Reading a minibinder's interface with a phage tail assembly protein

A glycine, the one residue without a side chain, lies among phenylalanines and methionines on a helix of the target, a phage tail assembly protein from Laceyella. A 74-residue minibinder lays its second helix across this site. All structures and binding changes here come from a computer's assessment of predicted interfaces, with nothing measured.

Target: MANKVKGQRSFVAGGQTYTVHFDFNALAELEEATGLTVPKISEQMQDTSRISIKFMRALAWAGLLKHHGLSLTEAGEVMSQGDMNEIFMAVGEAFATSMMTEEQIRELEAQKKTGQKKVAPPTEPMSGTGIK

Starting binder: SLAEAEARLRRLERELDELQEQSRRQPPADFSDPANFDQAALEMAEAFRINFRILYVTAEIVALKEEIARLRRQ

Here is the predicted structure of the unmutated complex.
């Protein structure tokens, strides 16, 4: 249910669950903080040389405004208490899906389930007795 | 044109395959050693770019397939 909400994802840090949500106000605040329009922010997210720690904190901060109302400093503290890989995945997905149609979101969710499905390690690979 | 849309779709699908392979090979960022902080930050930024680009390209492919279907019905 929460994974299908446009522009919303969650992560855990310091034993607490945080909701990243890019609604209209979050996007406006992000534009103000970066000095960039949303399309230009999207371009920056696709250029490794322009993805600084400062930029990543601004993204997380904006995404945490609606549900948590954190300052920039507080957002940075939350990020330091969690897994940066998980946090940035949640932030990037929330931002990306805020820009998408429902059909695009459905396809992303379908591809994630089929393309990221874990494969159980085979215990005994034998013809005629294995799982199909 | 239809030909241009089809060529773009093929390029995006190839890029998506490459990005997914890059994602599987990307080393996890490890911030545990302060001497390696700059390298960890670079690895984190590259992992973020790869994952965001995958999302972006997937959305573009969906839109483009729909456009191609419409053009083929003209």
């Amino acid at each position: 249910m929460a994974n299908k909400v446009k522009g919303q994802r969650s992560f855990v840090a310091g034993g607490q669950t945080y909701t990243v949500h890019f609604d209209f106000n979050a996007l406006a605040e992000l534009e103000e903080a970066t000095g960039l329009t949303v399309p230009k922010i999207s371009e920056q997210m696709q250029d490794t040389s322009r993805i600084s720690i400062k930029f990543m904190r601004a993204l997380a901060w904006a995404g945490l405004l609606k549900h948590h109302g954190l300052s920039l400093t507080e957002a940075g503290e939350v990020m330091s208490q969690g897994d940066m890989n998980e946090i940035f995945m949640a932030v990037g997905e929330a931002f990306a899906t805020s820009m998408m149609t429902e059909e695009q979101i459905r396809e992303l969710e379908a591809q994630k389930k089929t393309g990221q499905k874990k494969v159980a390690p085979p215990t005994e690979p034998m013809s005629g007795t294995g799982i199909k | 044109s239809l030909a241009e849309a089809e060529a773009r779709l093929r390029r995006l699908e190839r890029e998506l395959d490459e990005l997914q392979e890059q994602s599987r090979r990307q080393p996890p960022a490890d911030f545990s050693d302060p001497a390696n902080f700059d390298q960890a930050a670079l690895e984190m930024a590259e992992a973020f770019r790869i994952n965001f680009r995958i999302l972006y390209v997937t959305a573009e492919i969906v839109a483009l397939k729909e456009e191609i279907a419409r053009l083929r019905r003209q």

Each design makes substitutions in the binder and is compared with the incumbent, the best design so far.

Is binding lost with N to L at position 51, where the binder's asparagine rests against target M89? No, it is predicted to be preserved. Leucine touches the same methionine and finds no new partner, so its greasier side chain seems to add little. The incumbent stays.

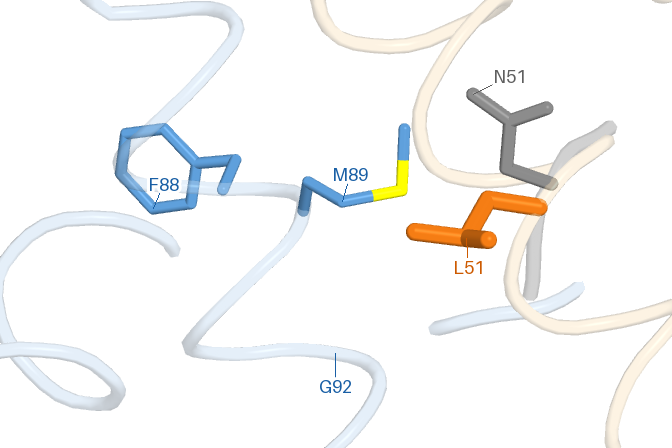
N to L at position 51 near target F88, M89 and G92, with the old side chain gray, the new one orange and target residues blue. Throughout, dashed lines are the polar contacts of just the one model drawn; some don't hold up in repeat predictions, and the text doesn't count them.

Binder F48 nestles among target M45, I51, M56, F88 and G92, while binder R53 hydrogen-bonds to target Q46. How would a design fare with F to Y at position 48 and R to V at position 53? Likely far worse, and its placement is uncertain. A hydroxyl in nonpolar surroundings or the forfeited hydrogen bond could be responsible.

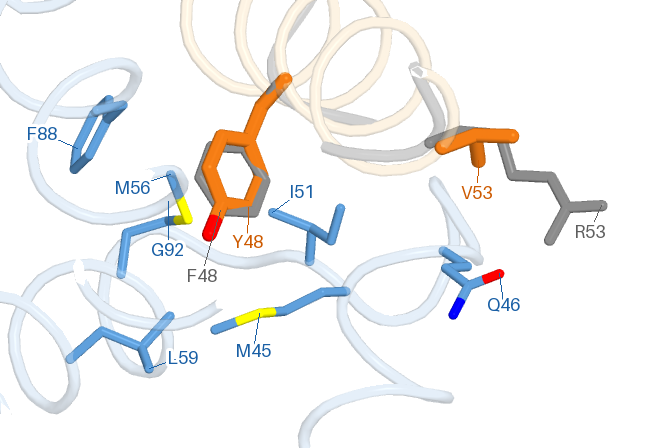
F to Y at position 48 and R to V at position 53, near target M45, Q46 and F88.

Binder L55 lies against target E93, A96 and L108. Would L to F at position 55 be worth keeping? No, predicted binding declines steeply, and no dependable arrangement emerges. A rigid ring may not fit the space that leucine occupies.

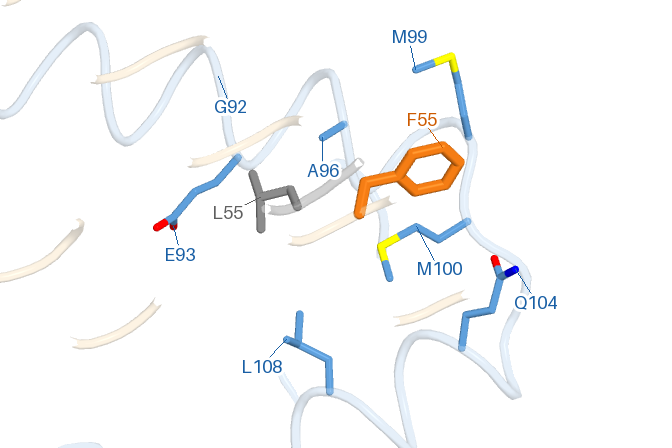
L to F at position 55, near target E93, A96 and L108.

Binder R49 runs along target Q46, D47 and T48, hydrogen-bonding to the threonine. Would a design with R to N at position 49 bind less well than the incumbent? Yes, much less well by prediction. With no reliable picture of the complex, the cause remains open.

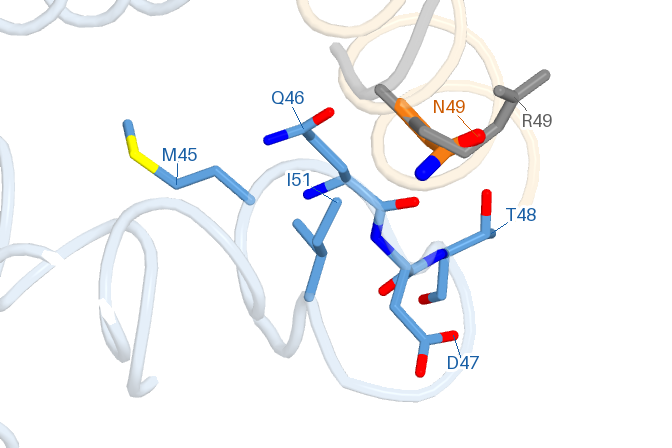
R to N at position 49, overlaid on the earlier pose, near target Q46, D47 and T48.

Binder L42 only grazes target T48, whereas binder F48 and L55 sit against the target helix bearing G92 and A96. Is L to Y at position 42, with F to S at position 48 and L to K at position 55, an upgrade or a downgrade? A large predicted downgrade, with no trustworthy fit. Removing two hydrophobic contacts at once plausibly hurts, though no substitution can be singled out.

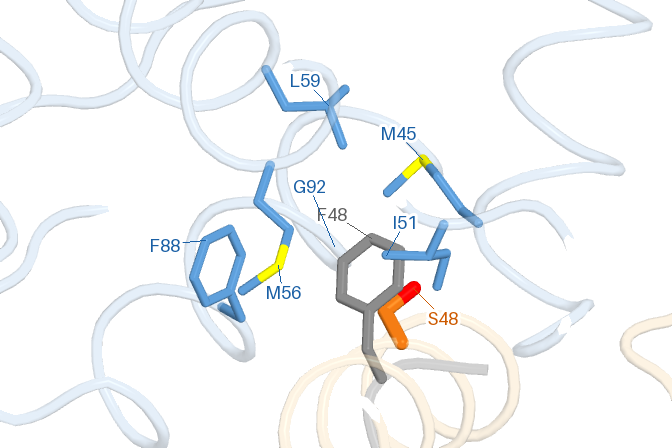
F to S at position 48, near target M45, I51, F88 and G92.

Binder E43 has no steady partner, E46 hydrogen-bonds to target T48, and Y56 leans on target Q46. Does combining E to A at position 43, E to Q at position 46 and Y to E at position 56 improve binding, or is it a liability? It is a serious predicted liability. The binder cannot be placed with assurance, and the old contacts do not explain so large a drop.

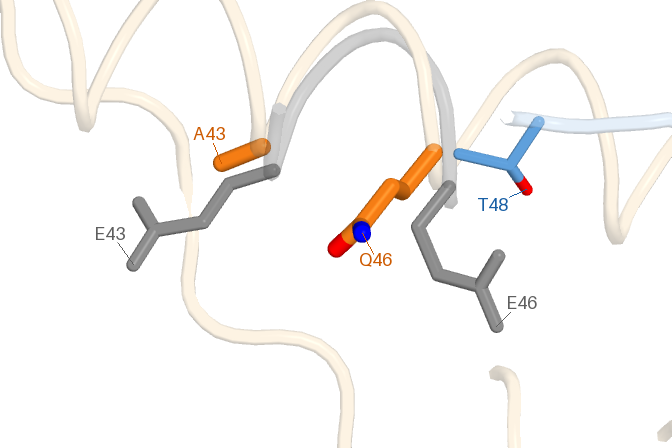
E to Q at position 46 and E to A at position 43, overlaid on the earlier pose, near target T48.

Binder E46 and R49 both hydrogen-bond to target T48, and binder V62 meets target E103, Q104 and E107. Is binding lost with E to Y at position 46, R to N at position 49 and V to L at position 62? Yes, predicted binding falls sharply and the docking is unresolved. The asparagine does similar damage alone, so little can be learned about its companions.

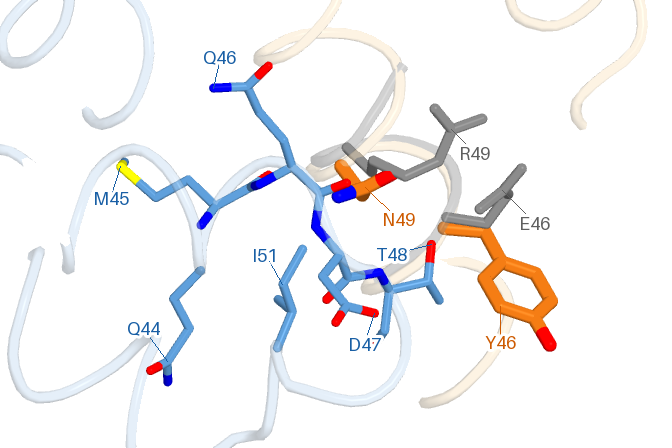
R to N at position 49 and E to Y at position 46, overlaid on the earlier pose, near target Q46, D47 and T48.

Binder A59 sits against target M100 and Q104, with a backbone hydrogen bond to the glutamine. How would A to Y at position 59 fare? Likely far worse than the incumbent, with no convincing complex. Where the backbone approaches so closely, tyrosine probably lacks room.

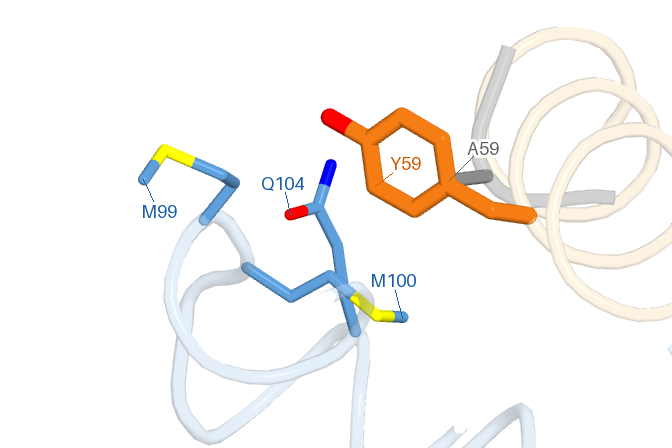
A to Y at position 59, near target M99, M100 and Q104.

Binder F52 is surrounded by target S42, M45, Q46, F95 and A96. Would F to H at position 52 be worth adopting? No, computed binding drops heavily. Histidine hydrogen-bonds to S42 and its backbone but leaves A96. The binder shifts, bringing its F37 onto target I53, while its R53 and Y56 lose their packing on target Q46 and its T58 loses a hydrogen bond to target Q111. New polar bonds apparently cannot replace the larger nonpolar ring.

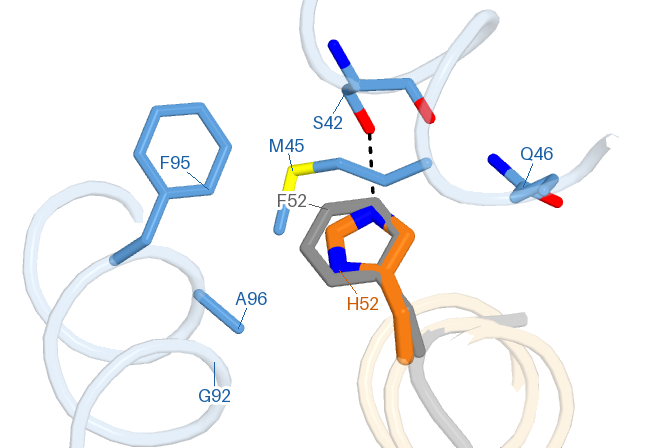
F to H at position 52, near target S42, M45, F95 and A96.

Binder M44 touches target M84 and F88, F48 lies over target G92, and A59 abuts target M100 and Q104. Would a design with M to F at position 44, F to Y at position 48 and A to I at position 59 bind less well? Yes, it is expected to be far weaker, and its orientation is in doubt. Every substitution adds bulk, so crowding is a reasonable guess.

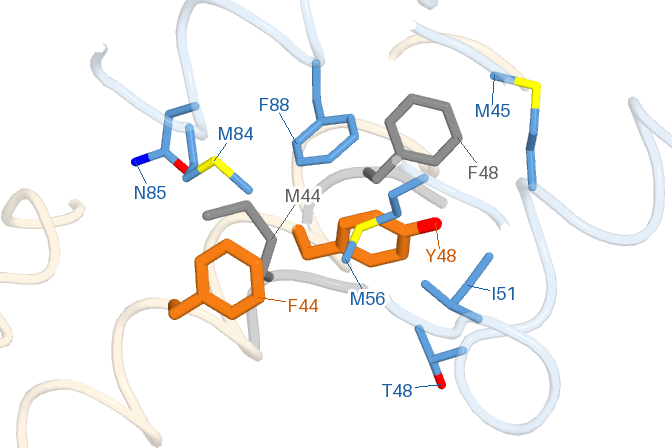
F to Y at position 48 and M to F at position 44, near target M45, M84 and F88.

Binder M44 and F48 share target F88, and binder E66 sits near the like charge of target E103. Is M to H at position 44, with F to Y at position 48 and E to M at position 66, an upgrade or a downgrade? A steep predicted downgrade, lacking a credible placement. Any relief from repulsion seems outweighed. Tyrosine at 48 recurs in poor designs, but never alone, so it is only a suspect.

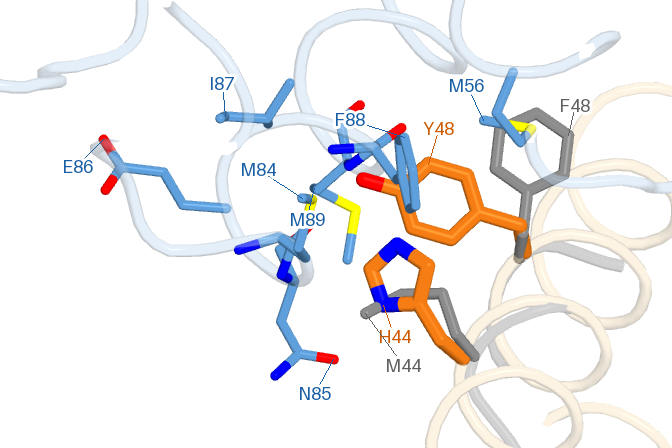
F to Y at position 48 and M to H at position 44, overlaid on the earlier pose, near target M84, F88 and M89.

Binder R49 reaches along target Q46, D47 and T48. Does R to S at position 49 improve binding, or is it a liability? It improves predicted binding, and this design becomes the incumbent. Serine still touches Q46 and hydrogen-bonds to T48, although binder E46 loses its own bond to that threonine. Arginine's length and charge seem dispensable, but the contacts do not explain why serine helps where asparagine hurts.

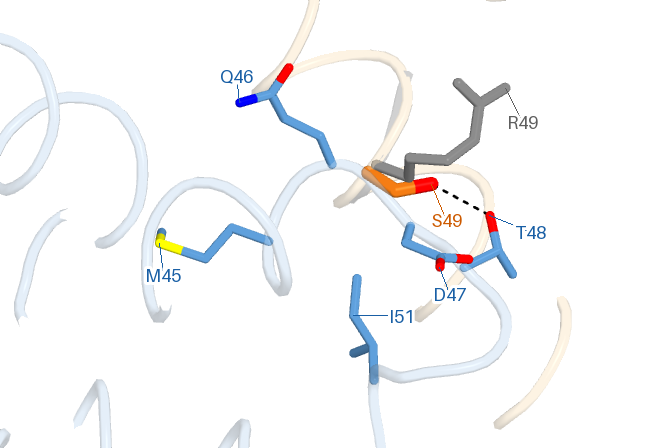
R to S at position 49, near target Q46, D47 and T48.

In this incumbent, binder F31, in the loop, touches target M84, and binder M44 meets target M56, M84, N85 and F88. Is binding lost with F to Y at position 31 and M to A at position 44? Yes, predicted binding declines. Tyrosine adds contact with target D83 and hydrogen bonds to the backbone of target G82 and M84, but alanine reaches only F88. The lost packing may outweigh those gains.

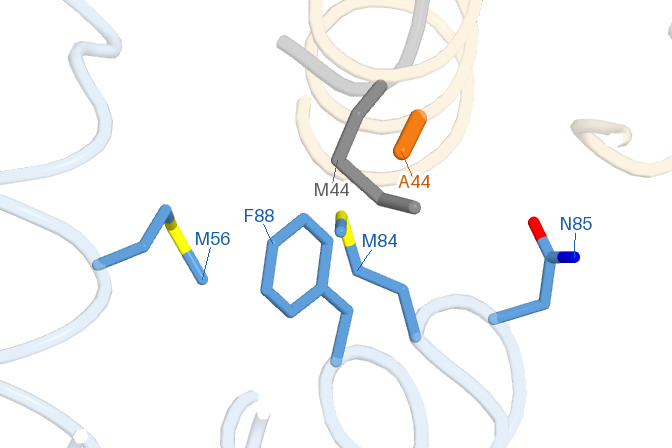
M to A at position 44, near target M56, M84, N85 and F88.

Binder M44 fills that same patch, and binder Y56 rests on target Q46. How would M to L at position 44 with Y to D at position 56 fare? Likely on par with the incumbent, which stays. Leucine keeps methionine's partners, and aspartate both touches and hydrogen-bonds to Q46. A medium hydrophobic side chain seems sufficient at 44, and a ring unnecessary at 56.

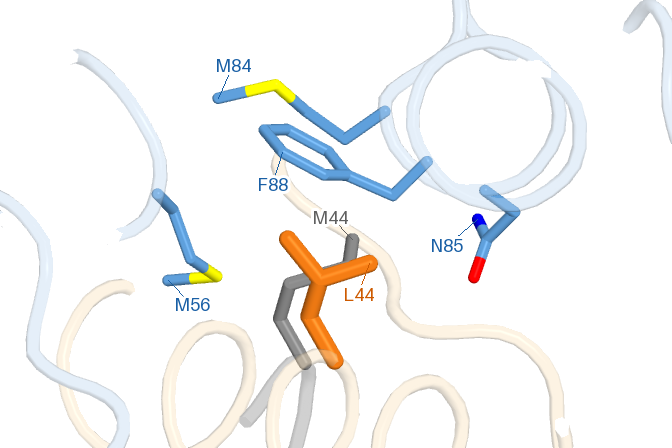
M to L at position 44, near target M56, M84, N85 and F88.

Binder P28, in the loop, brushes target N85, and binder N51 lies on target M89. Would P to K at position 28 with N to L at position 51 be worth keeping? Yes, predicted binding improves, giving a new incumbent. Lysine forms a salt bridge with target D83 and lies against N85, while leucine spreads over target M89, G92 and E93. The binder shifts: its L16 gains target L108 and Q111, its E13 nears the like-charged target E107, and its contacts with target I51 and M56 thin out. Leucine alone was neutral in the starting design, which points toward the lysine, though the two may cooperate.

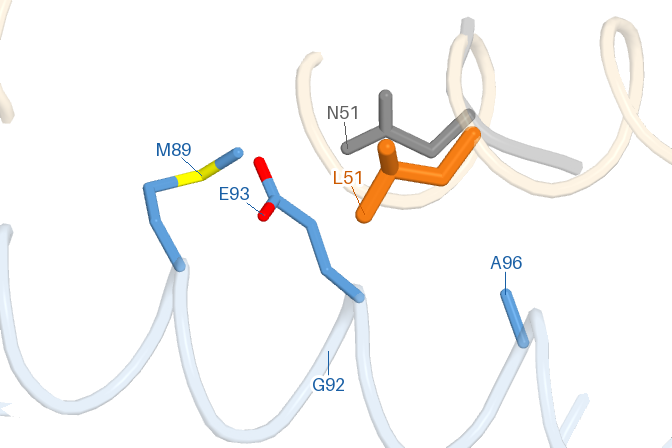
N to L at position 51, with the old binder overlaid on the new pose, near target M89, G92, E93 and A96.

Binder Q20, on the first helix, touches target K112, S49 touches target Q46, and E66 remains near target E103. Would a design with Q to F at position 20, S to R at position 49 and E to R at position 66 bind less well? No, it is predicted to bind better, and it takes over. Phenylalanine covers target L108, Q111 and K112, the restored R49 hydrogen-bonds to the backbone of target Q46, and R66 forms a salt bridge with E103. Binder E13 gains a hydrogen bond to target Q111, while binder L16 and I54 leave target L108 and binder T58 leaves target Q104. Broader packing and a repulsion turned into attraction are plausible reasons, but the credit cannot be divided.

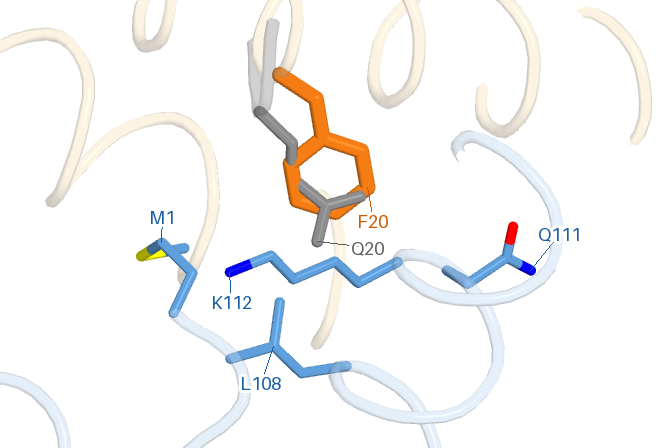
Q to F at position 20, near target L108, Q111 and K112.

That design is the overall best, predicted with a confident interface to bind far better than the start. It carries F20, K28, L51 and R66, with position 49 back at its original arginine.

Final binder: SLAEAEARLRRLERELDELFEQSRRQPKADFSDPANFDQAALEMAEAFRILFRILYVTAEIVALKREIARLRRQ

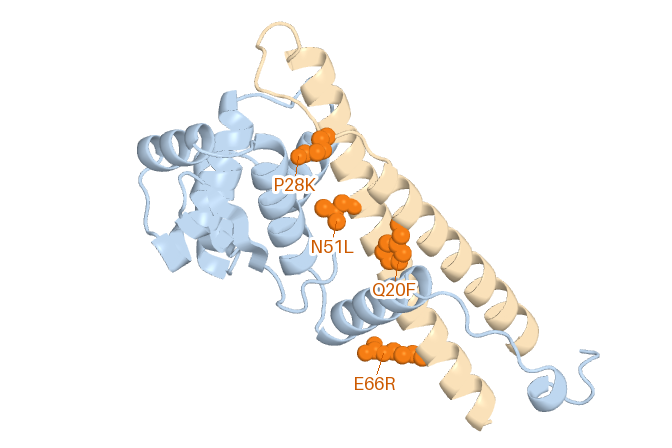
The final complex, with the target pale blue, the binder pale orange and side chains that differ from the start as orange spheres.

The predictions favor a hydrophobic core on the binder's second helix. It needs phenylalanine at 52 against target M45, F95 and A96, leucine at 55 by target A96, and methionine or leucine at 44 by target F88. Phenylalanine at 48, over target G92, also looks important, although it is never changed alone. Position 49, beside target Q46, accommodates serine or arginine, depending perhaps on the pose.

Around that core, the predictions favor positive charges at binder positions 28 and 66, facing target D83 and E103, and an aromatic ring at 20 over target L108. Each arrives with other substitutions, so its individual worth is uncertain. The clearest things to avoid are asparagine at 49, histidine at 52 and bulky rings at 55 or 59, with weaker evidence against tyrosine at 48 and alanine at 44.